User: The target is N-acetylmuramoyl-L-alanine amidase, or possibly one domain of it: MNNIDFYLAEEFIIEFLYNNAEFNEFESILQIDKVEKTLTGIIVHYTTSTDGHEYDREREYETNYLQLLGWFYKKLSKK
The starting binder is a nanobody: EVQLVESGGGVVQPGGSLRLSCVASRIIISLLAIAWYRQTPGNQRDWLATIHVKGGLSYADSVKGRFTVSRDNAKNTVYLQMNSLRPEDTALYYCRDEFYQYWGQGTLVTVSS

Computed backbone of the complex, before any changes:
Amino acid sequence: MNNIDFYLAEEFIIEFLYNNAEFNEFESILQIDKVEKTLTGIIVHYTTSTDGHEYDREREYETNYLQLLGWFYKKLSKK
Amino acid sequence: EVQLVESGGGVVQPGGSLRLSCVASRIIISLLAIAWYRQTPGNQRDWLATIHVKGGLSYADSVKGRFTVSRDNAKNTVYLQMNSLRPEDTALYYCRDEFYQYWGQGTLVTVSS
């Protein structure tokens, strides 16, 4: 795995999270901590911050491969 | 490689206005929280404002009401509109992406008569 492939995966993951998990308008993703594989999908562990400076929150988002691929298909077809 | 490039700095009189730009390459700015900071000699960089991915705007008390941050996703650019400038706003101004933590090189703002 090279550095370019790693960065592309992170961009896909953060885009997926912003469009599928619930975020208030001041909450931003600071980092992807871990992507855990499950039998049918993934659990994304990530850290967010509100107002940029106060408290980091550790969050999880569980999805399956069908939901993930379905979202990307829908995104690509909306052009 | 990811780059952030600030521009729009210059010399203005007290009470004047400037608009700074932060143009990003090789990252999609609409997916990132982008913040503005400034630095005076001998001091740490001070946070000023953040534009969040979902549209929230956060400001430090020192600039609230005078500075406005905005984003143009089509141009991959974030702006800092600075109004009612004071001599203490003189500094090197930086943008930063809060996920990958890249900094720009800075643009100098000087407020003096």
């Amino acid at each position: 795995m090279n550095n370019i492939d790693f960065y592309l995966a992170e961009e896909f993951i953060i885009e997926f999270l912003y469009n599928n998990a619930e975020f208030n308008e001041f909450e931003s993703i600071l980092q992807i901590d871990k992507v855990e594989k499950t039998l049918t999908g993934i659990i994304v562990h990530y850290t967010t911050s509100t107002d940029g400076h106060e408290y980091d929150r550790e969050r999880e988002y569980e999805t399956n491969y069908l939901q993930l691929l379905g979202w990307f298909y829908k995104k690509l077809s909306k052009k | 490689e990811v780059q952030l490039v600030e521009s729009g700095g210059g010399v203005v009189q007290p009470g004047g206005s400037l608009r700074l730009s932060c143009v990003a390459s090789r990252i999609i700015i609409s997916l990132l929280a982008i913040a503005w900071y400034r630095q005076t000699p001998g001091n740490q960089r001070d946070w000023l404002a953040t534009i969040h991915v979902k549209g929230g705007l956060s400001y430090a008390d020192s600039v609230k009401g005078r500075f406005t941050v905005s984003r143009d996703n089509a141009k991959n650019t974030v702006y800092l509109q600075m109004n009612s400038l004071r001599p203490e706003d003189t500094a090197l101004y930086y943008c930063r992406d809060e996920f990958y933590q890249y900094w720009g090189q800075g643009t100098l703002v000087t407020v003096s008569s």
Where do they meet?

Advisor: The site spans a helical face of the target, including Y7, E10, E11, I14, E15 and Y18, a loop from F23 to F26, a strand from E27 to I32, and loop residue D51. Numbering is sequential along each chain, not by an antibody scheme. All structures and binding changes here are computed rather than measured, reflecting how a predictive model rates each interface.

User: What do A33H and S58H do to the starting nanobody?

Advisor: They are predicted to destabilize the complex severely. Binder A33 in CDR1 originally grazes target S28, and binder S58 in CDR2 grazes target F26 and D51. The mutant cannot be placed reliably, so crowding by the histidine rings is only a guess. The start remains the working design.

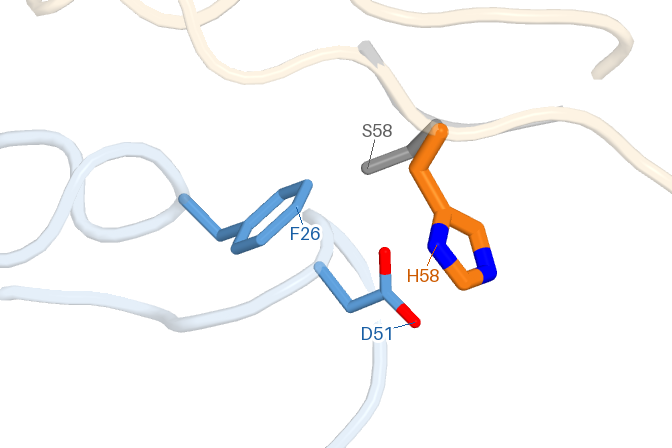
Binder S58H is overlaid on the earlier pose near target F26 and D51, with the old side chain gray, the new one orange and target residues blue. Only one of the repeated predictions is pictured each time, with dashes for its possible hydrogen bonds; the discussion ignores those that don't recur across predictions.

User: How about K54R with Y100K?

Advisor: Predicted binding is weaker. In CDR2, arginine keeps the lysine's hydrogen bond to the target Y18 backbone but loses its packing against target F23. In CDR3, K100 forms a salt bridge with target E10, which the tyrosine only brushes. Matching a charge is evidently not enough to carry this pair.

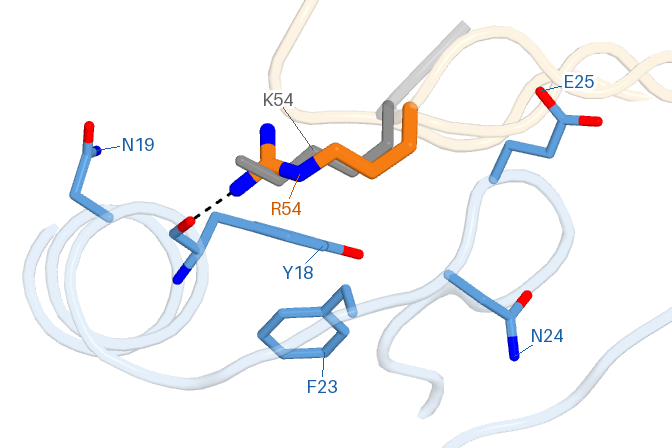
Binder K54R is shown with target Y18, F23 and E25.

User: And L32A with Y102H?

Advisor: This mutant is inferior by the score. Binder L32 in CDR1 lightly touches target I14, and binder Y102 in CDR3 lightly touches target Y7. Neither smaller replacement holds a steady contact, which suggests that reaching the helix matters at one or both positions.

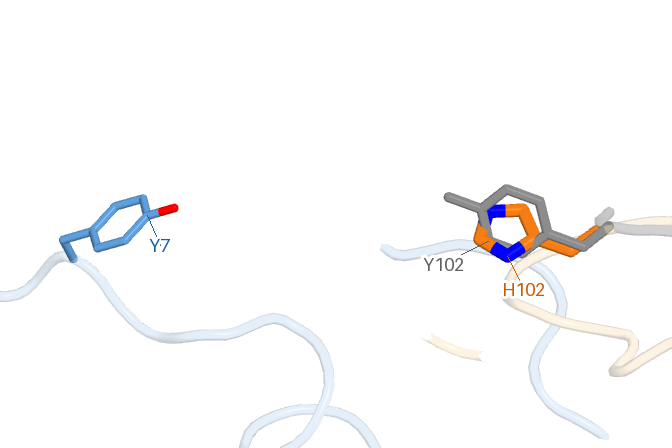
Binder Y102H appears beside target Y7.

User: What happens with L32Y and S58L?

Advisor: They are expected to enhance affinity, and both enter the working design. Binder Y32 packs against target E11 and I14 and hydrogen-bonds to E11, as suits a ring tipped with a hydroxyl. Binder L58 rests against target F26 and D51, which serine hardly reaches. Elsewhere, binder V2 gains packing with target Y7, and binder V53 and Y100 gain hydrogen bonds to target S28 and E10, respectively. Either substitution could drive the gain.

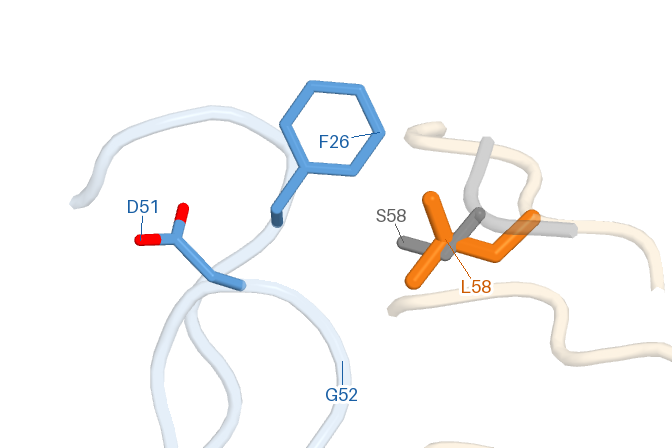
Binder S58L is drawn with target F26, D51 and G52.

User: What if A33L and F99L are added to that?

Advisor: Predicted binding is essentially unchanged, and neither is kept. Binder F99 in CDR3 bridges the target's helix and strand, contacting E10, I14 and I29 through I32. Leucine retains the middle of this largely hydrophobic patch but loses target E10 and I32, while binder L33 packs against target S28. Both may be tolerated, or a gain may cancel a loss.

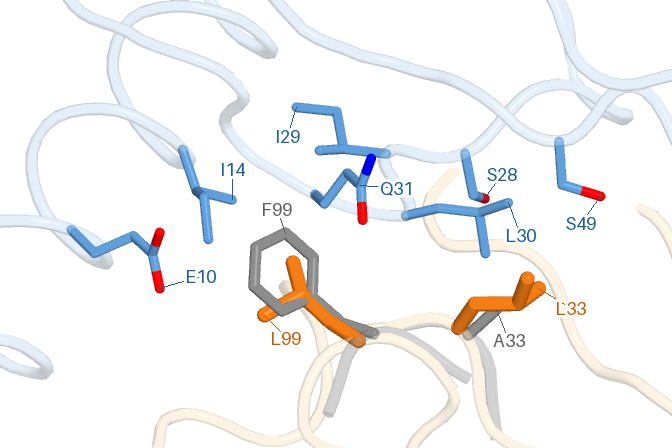
Binder F99L and A33L are shown with target E10, I14 and S28 through Q31.

User: What about L31S and Y32N?

Advisor: The predicted effect is strongly negative. Binder L31 and Y32 together cover target E11, I14 and E15, whereas serine and asparagine only skim the helix. Target E11 also loses its hydrogen bonds to binder Y32 and the binder I28 backbone. Short polar side chains probably leave CDR1 too little surface to rest on the helix.

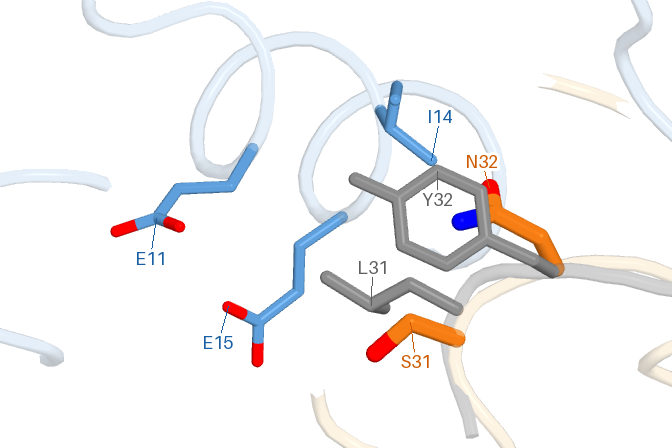
Binder L31S and Y32N face target E11, I14 and E15.

User: How does G56H with F99L fare?

Advisor: Predicted binding is far weaker, with no dependable placement of the nanobody. Binder G56 in CDR2 normally makes a backbone-to-backbone hydrogen bond with target E25. Since F99L is tolerated alongside A33L, suspicion falls on the histidine, which may disturb that close approach.

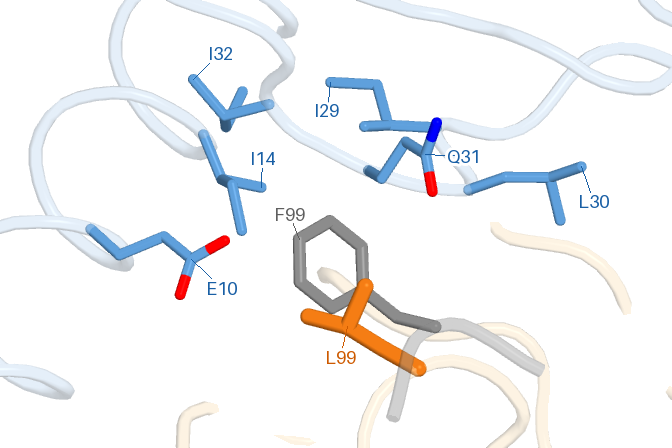
Binder F99L is shown with target E10, I14 and I29 through I32.

User: And G56P with F99L?

Advisor: This pair is expected to reduce affinity sharply, and the bound arrangement is uncertain. Proline lacks a backbone NH and cannot adopt many of glycine's conformations, so it plausibly disrupts the pairing with target E25.

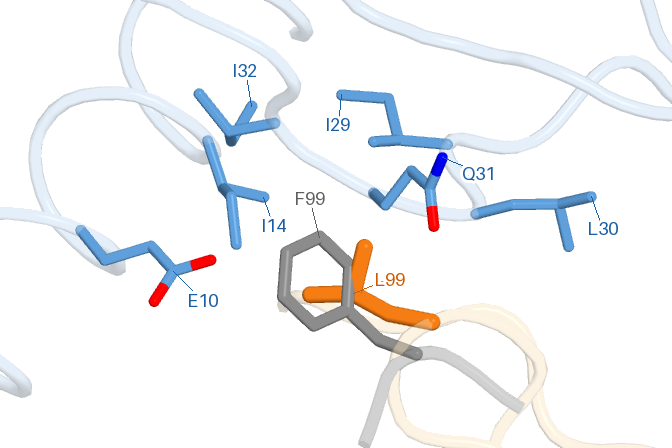
Target E10, I14 and I29 through I32 surround binder F99L.

User: What do I27R and K54H give?

Advisor: They are predicted to destabilize the complex. In CDR1, R27 trades a faint contact with target E11 for packing against target Y7, while binder V2 and Y102 lose their contacts with that tyrosine. Binder H54 still touches target Y18 and F23 but lacks the backbone hydrogen bond and the E25 contact. Lysine's flexible, positively charged side chain may fit this spot better.

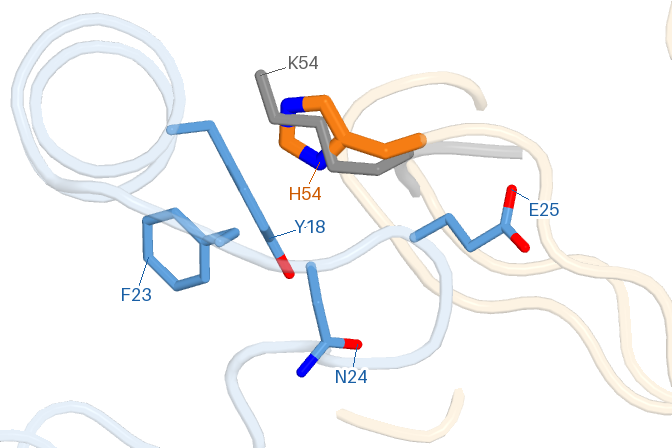
Binder K54H is drawn with target Y18, F23, N24 and E25.

User: What about L31I with G56D?

Advisor: The mutant is far inferior by the score and has no trustworthy pose. Isoleucine branches closer to the backbone, which could alter packing on target E11 and E15, and aspartate would bring negative charge near target E25. Their effects cannot be separated.

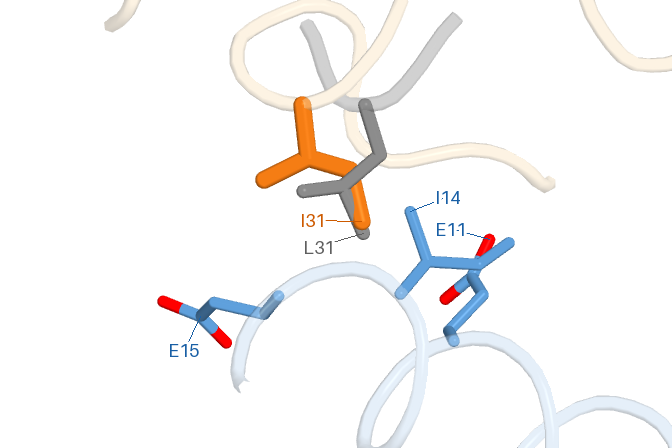
Binder L31I appears with target E11, I14 and E15.

User: How do F99E and Y102H turn out?

Advisor: Predicted binding is much weaker, and the new contacts cannot be assigned. Glutamate would put a charge into the patch around target I14, I29 and L30, close to acidic E10, which is probably costly. Replacing binder Y102 also puts its hydrogen bond to target Y7 at risk.

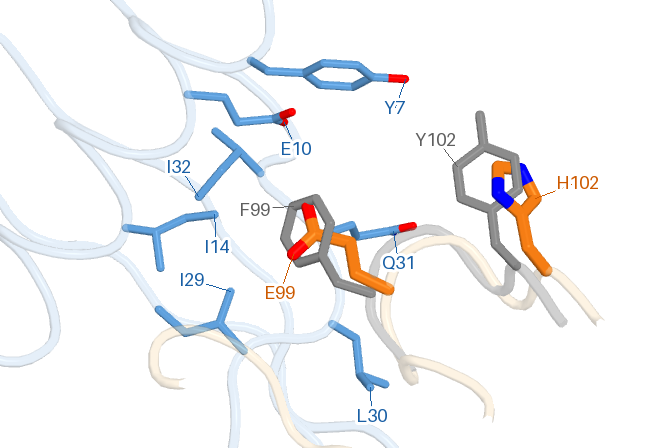
Binder F99E and Y102H are overlaid on the earlier pose with target Y7, E10, I14 and I29 through I32.

User: What happens with I28T and V53P?

Advisor: They are predicted to stabilize the complex, and this mutant becomes the working design. In CDR1, T28 keeps the backbone hydrogen bond to target E11 and replaces isoleucine's packing with a second hydrogen bond, a natural pairing of hydroxyl and carboxylate. In CDR2, P53 packs against target Y18 as valine does, giving up a backbone hydrogen bond to target S28 but perhaps stiffening the loop. Binder H52 gains a hydrogen bond to target D51, while binder F99 loses target I32. The credit belongs to the pair.

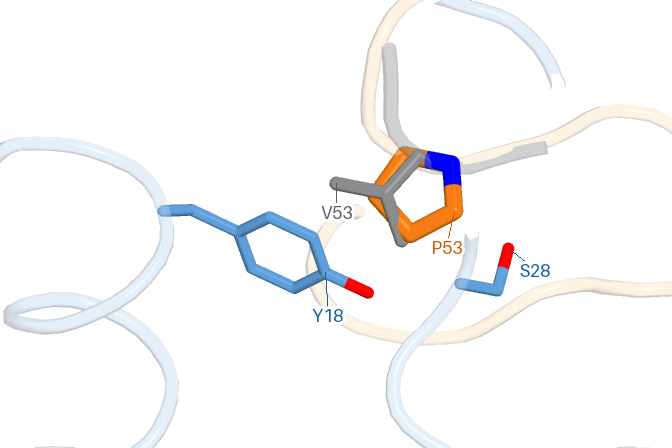
Binder V53P is shown with target Y18 and S28.

User: From there, what do P53G and F99Y do?

Advisor: The predicted effect is negative. Binder G53 regains the backbone hydrogen bond to target S28 but no longer packs against Y18. Binder Y99 keeps the ring's packing and adds hydrogen bonds to target E10 and the I32 backbone. Lost packing, a looser loop or the cost of burying a hydroxyl may outweigh those bonds.

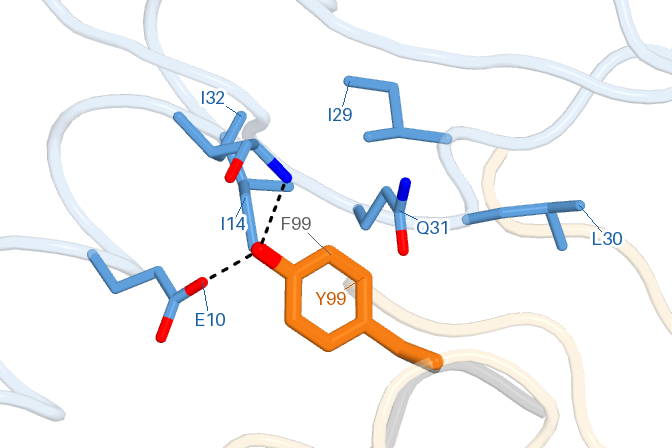
Binder F99Y is drawn with target E10, I14 and I29 through I32.

User: And P53D with G56D?

Advisor: They are expected to reduce affinity greatly, and no reliable pose emerges. The original residues provide packing on target Y18 and backbone pairing with target E25. Two aspartates could spoil both while being repelled by an already acidic surface.

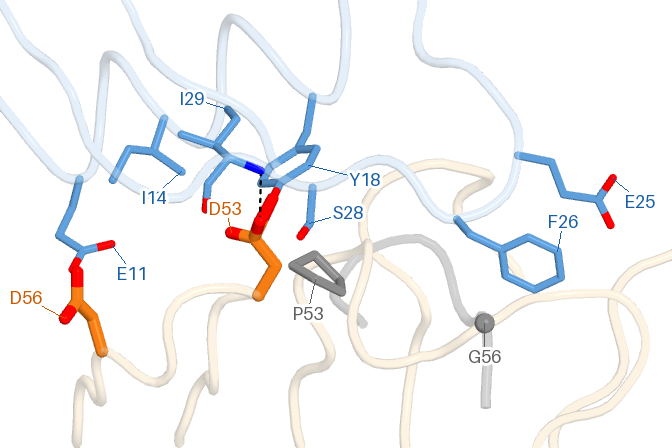
Binder P53D and G56D appear with target Y18, E25, F26 and S28.

User: What about P53L and F99P?

Advisor: The pair is predicted to destabilize the complex heavily, leaving its geometry unresolved. Proline at binder position 99 removes the ring spanning helix and strand and could bend CDR3, while leucine may be too large beside target Y18. No new contacts are available to test either idea.

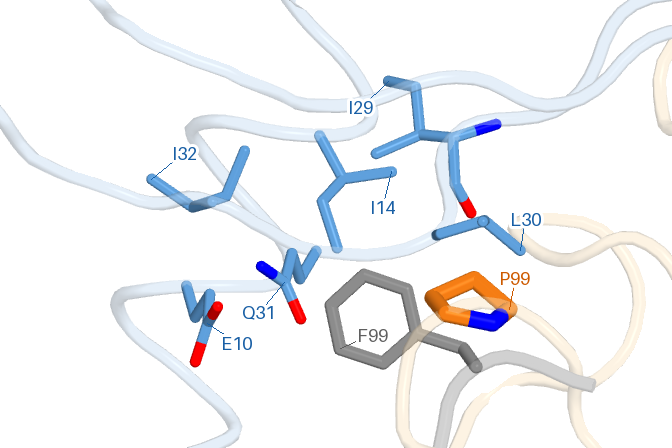
Binder F99P is shown with target E10, I14 and I29 through I32.

User: How does T28I with G56M compare?

Advisor: It is far inferior by the score. Binder I28 returns to packing on target E11, without threonine's extra hydrogen bond. Binder M56 lies against target E25 and F26, but the backbone pairing disappears. So do binder H52's hydrogen bond to target S28 and binder K54's packing on target E25. Earlier working designs accommodate I28, so methionine is the likelier main cause.

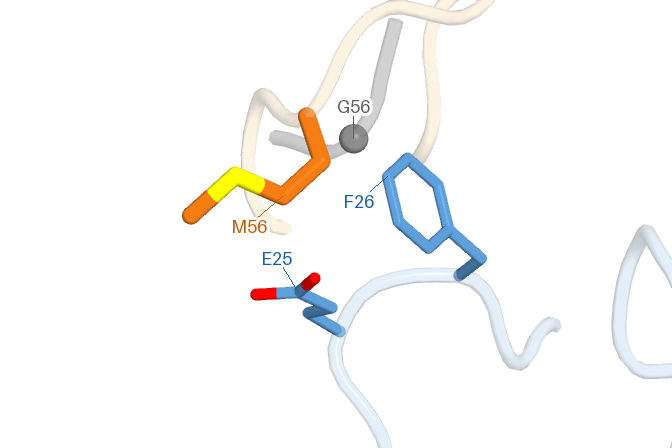
Binder G56M is drawn beside target E25 and F26.

User: What do L57T and L58N change?

Advisor: The predicted effect is about neutral, and the working design stays. Binder position 57 only grazes target F26 with either residue. Binder N58 reduces leucine's packing on target F26 and D51 to a light touch. That packing seems dispensable, hinting that L32Y matters more than S58L in their shared gain.

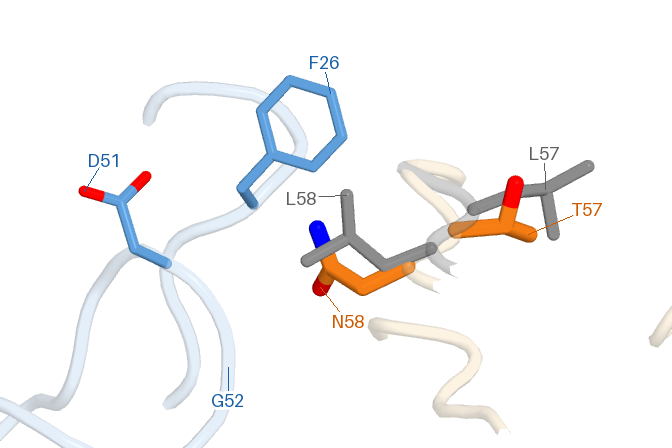
Binder L57T and L58N appear with target F26, D51 and G52.

User: And L31R with Y32L?

Advisor: Predicted binding is far weaker, and the nanobody has no convincing placement. Arginine might seem a match for target E11 and E15, but it replaces a leucine that already packs against them. Meanwhile, Y32L removes the hydroxyl available to target E11. Either change could unsettle CDR1.

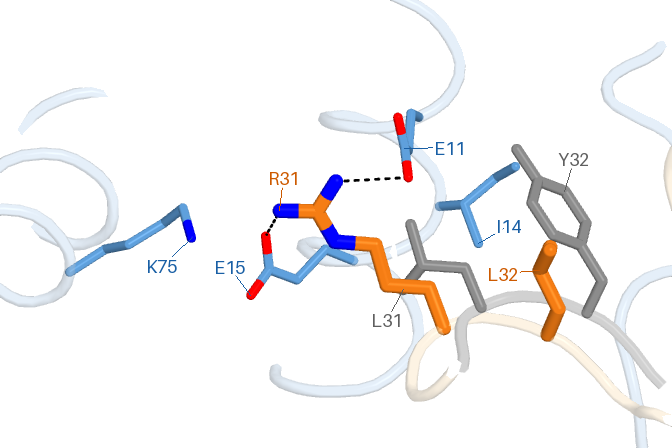
Binder L31R and Y32L are shown with target E11, I14, E15 and K75.

User: Which design is best overall?

Advisor: The working design with I28T, L32Y, V53P and S58L has much stronger predicted binding than the start and a confidently modelled interface. Its sequence is: EVQLVESGGGVVQPGGSLRLSCVASRITISLYAIAWYRQTPGNQRDWLATIHPKGGLLYADSVKGRFTVSRDNAKNTVYLQMNSLRPEDTALYYCRDEFYQYWGQGTLVTVSS

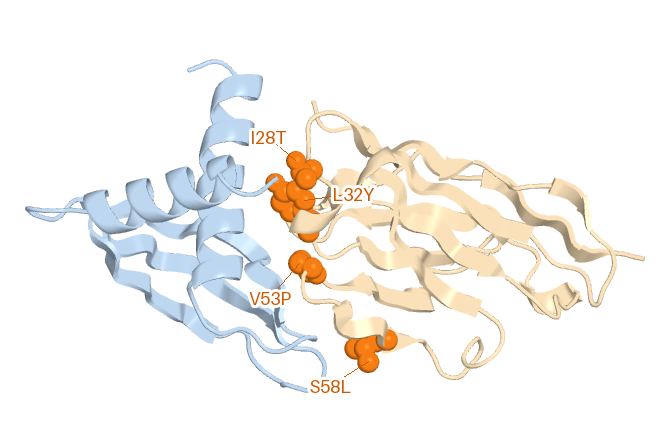
The whole complex shows the target in pale blue and the binder in pale orange, with side chains that differ from the start as orange spheres.

User: What does this target want from a binder?

Advisor: Because the substitutions come in pairs, preferences at single positions are inferences. Along the target helix, the predictions favor hydroxyl-bearing binder residues, with T28 and Y32 bonding to target E11 and Y100 to target E10. They also favor enough bulk at binder L31 and Y32 to cover target E11, I14 and E15. Between helix and strand, binder position 99 does best with a hydrophobic side chain, phenylalanine or perhaps leucine.

In CDR2, they favor compact, nonpolar P53 against target Y18, lysine at 54 reaching target Y18, F23 and E25, and glycine at 56 for backbone pairing with target E25. Binder H52 contacts target F26, S28 and D51, though no substitution tests it. Binder positions 57 and 58 appear more forgiving.

The predictions argue most consistently against replacing binder G56. They also disfavor glutamate or proline at 99, short polar residues at 31 and 32, and added acids facing this acidic site. An extra salt bridge or hydrogen bond does not ensure stronger predicted binding when packing is lost elsewhere.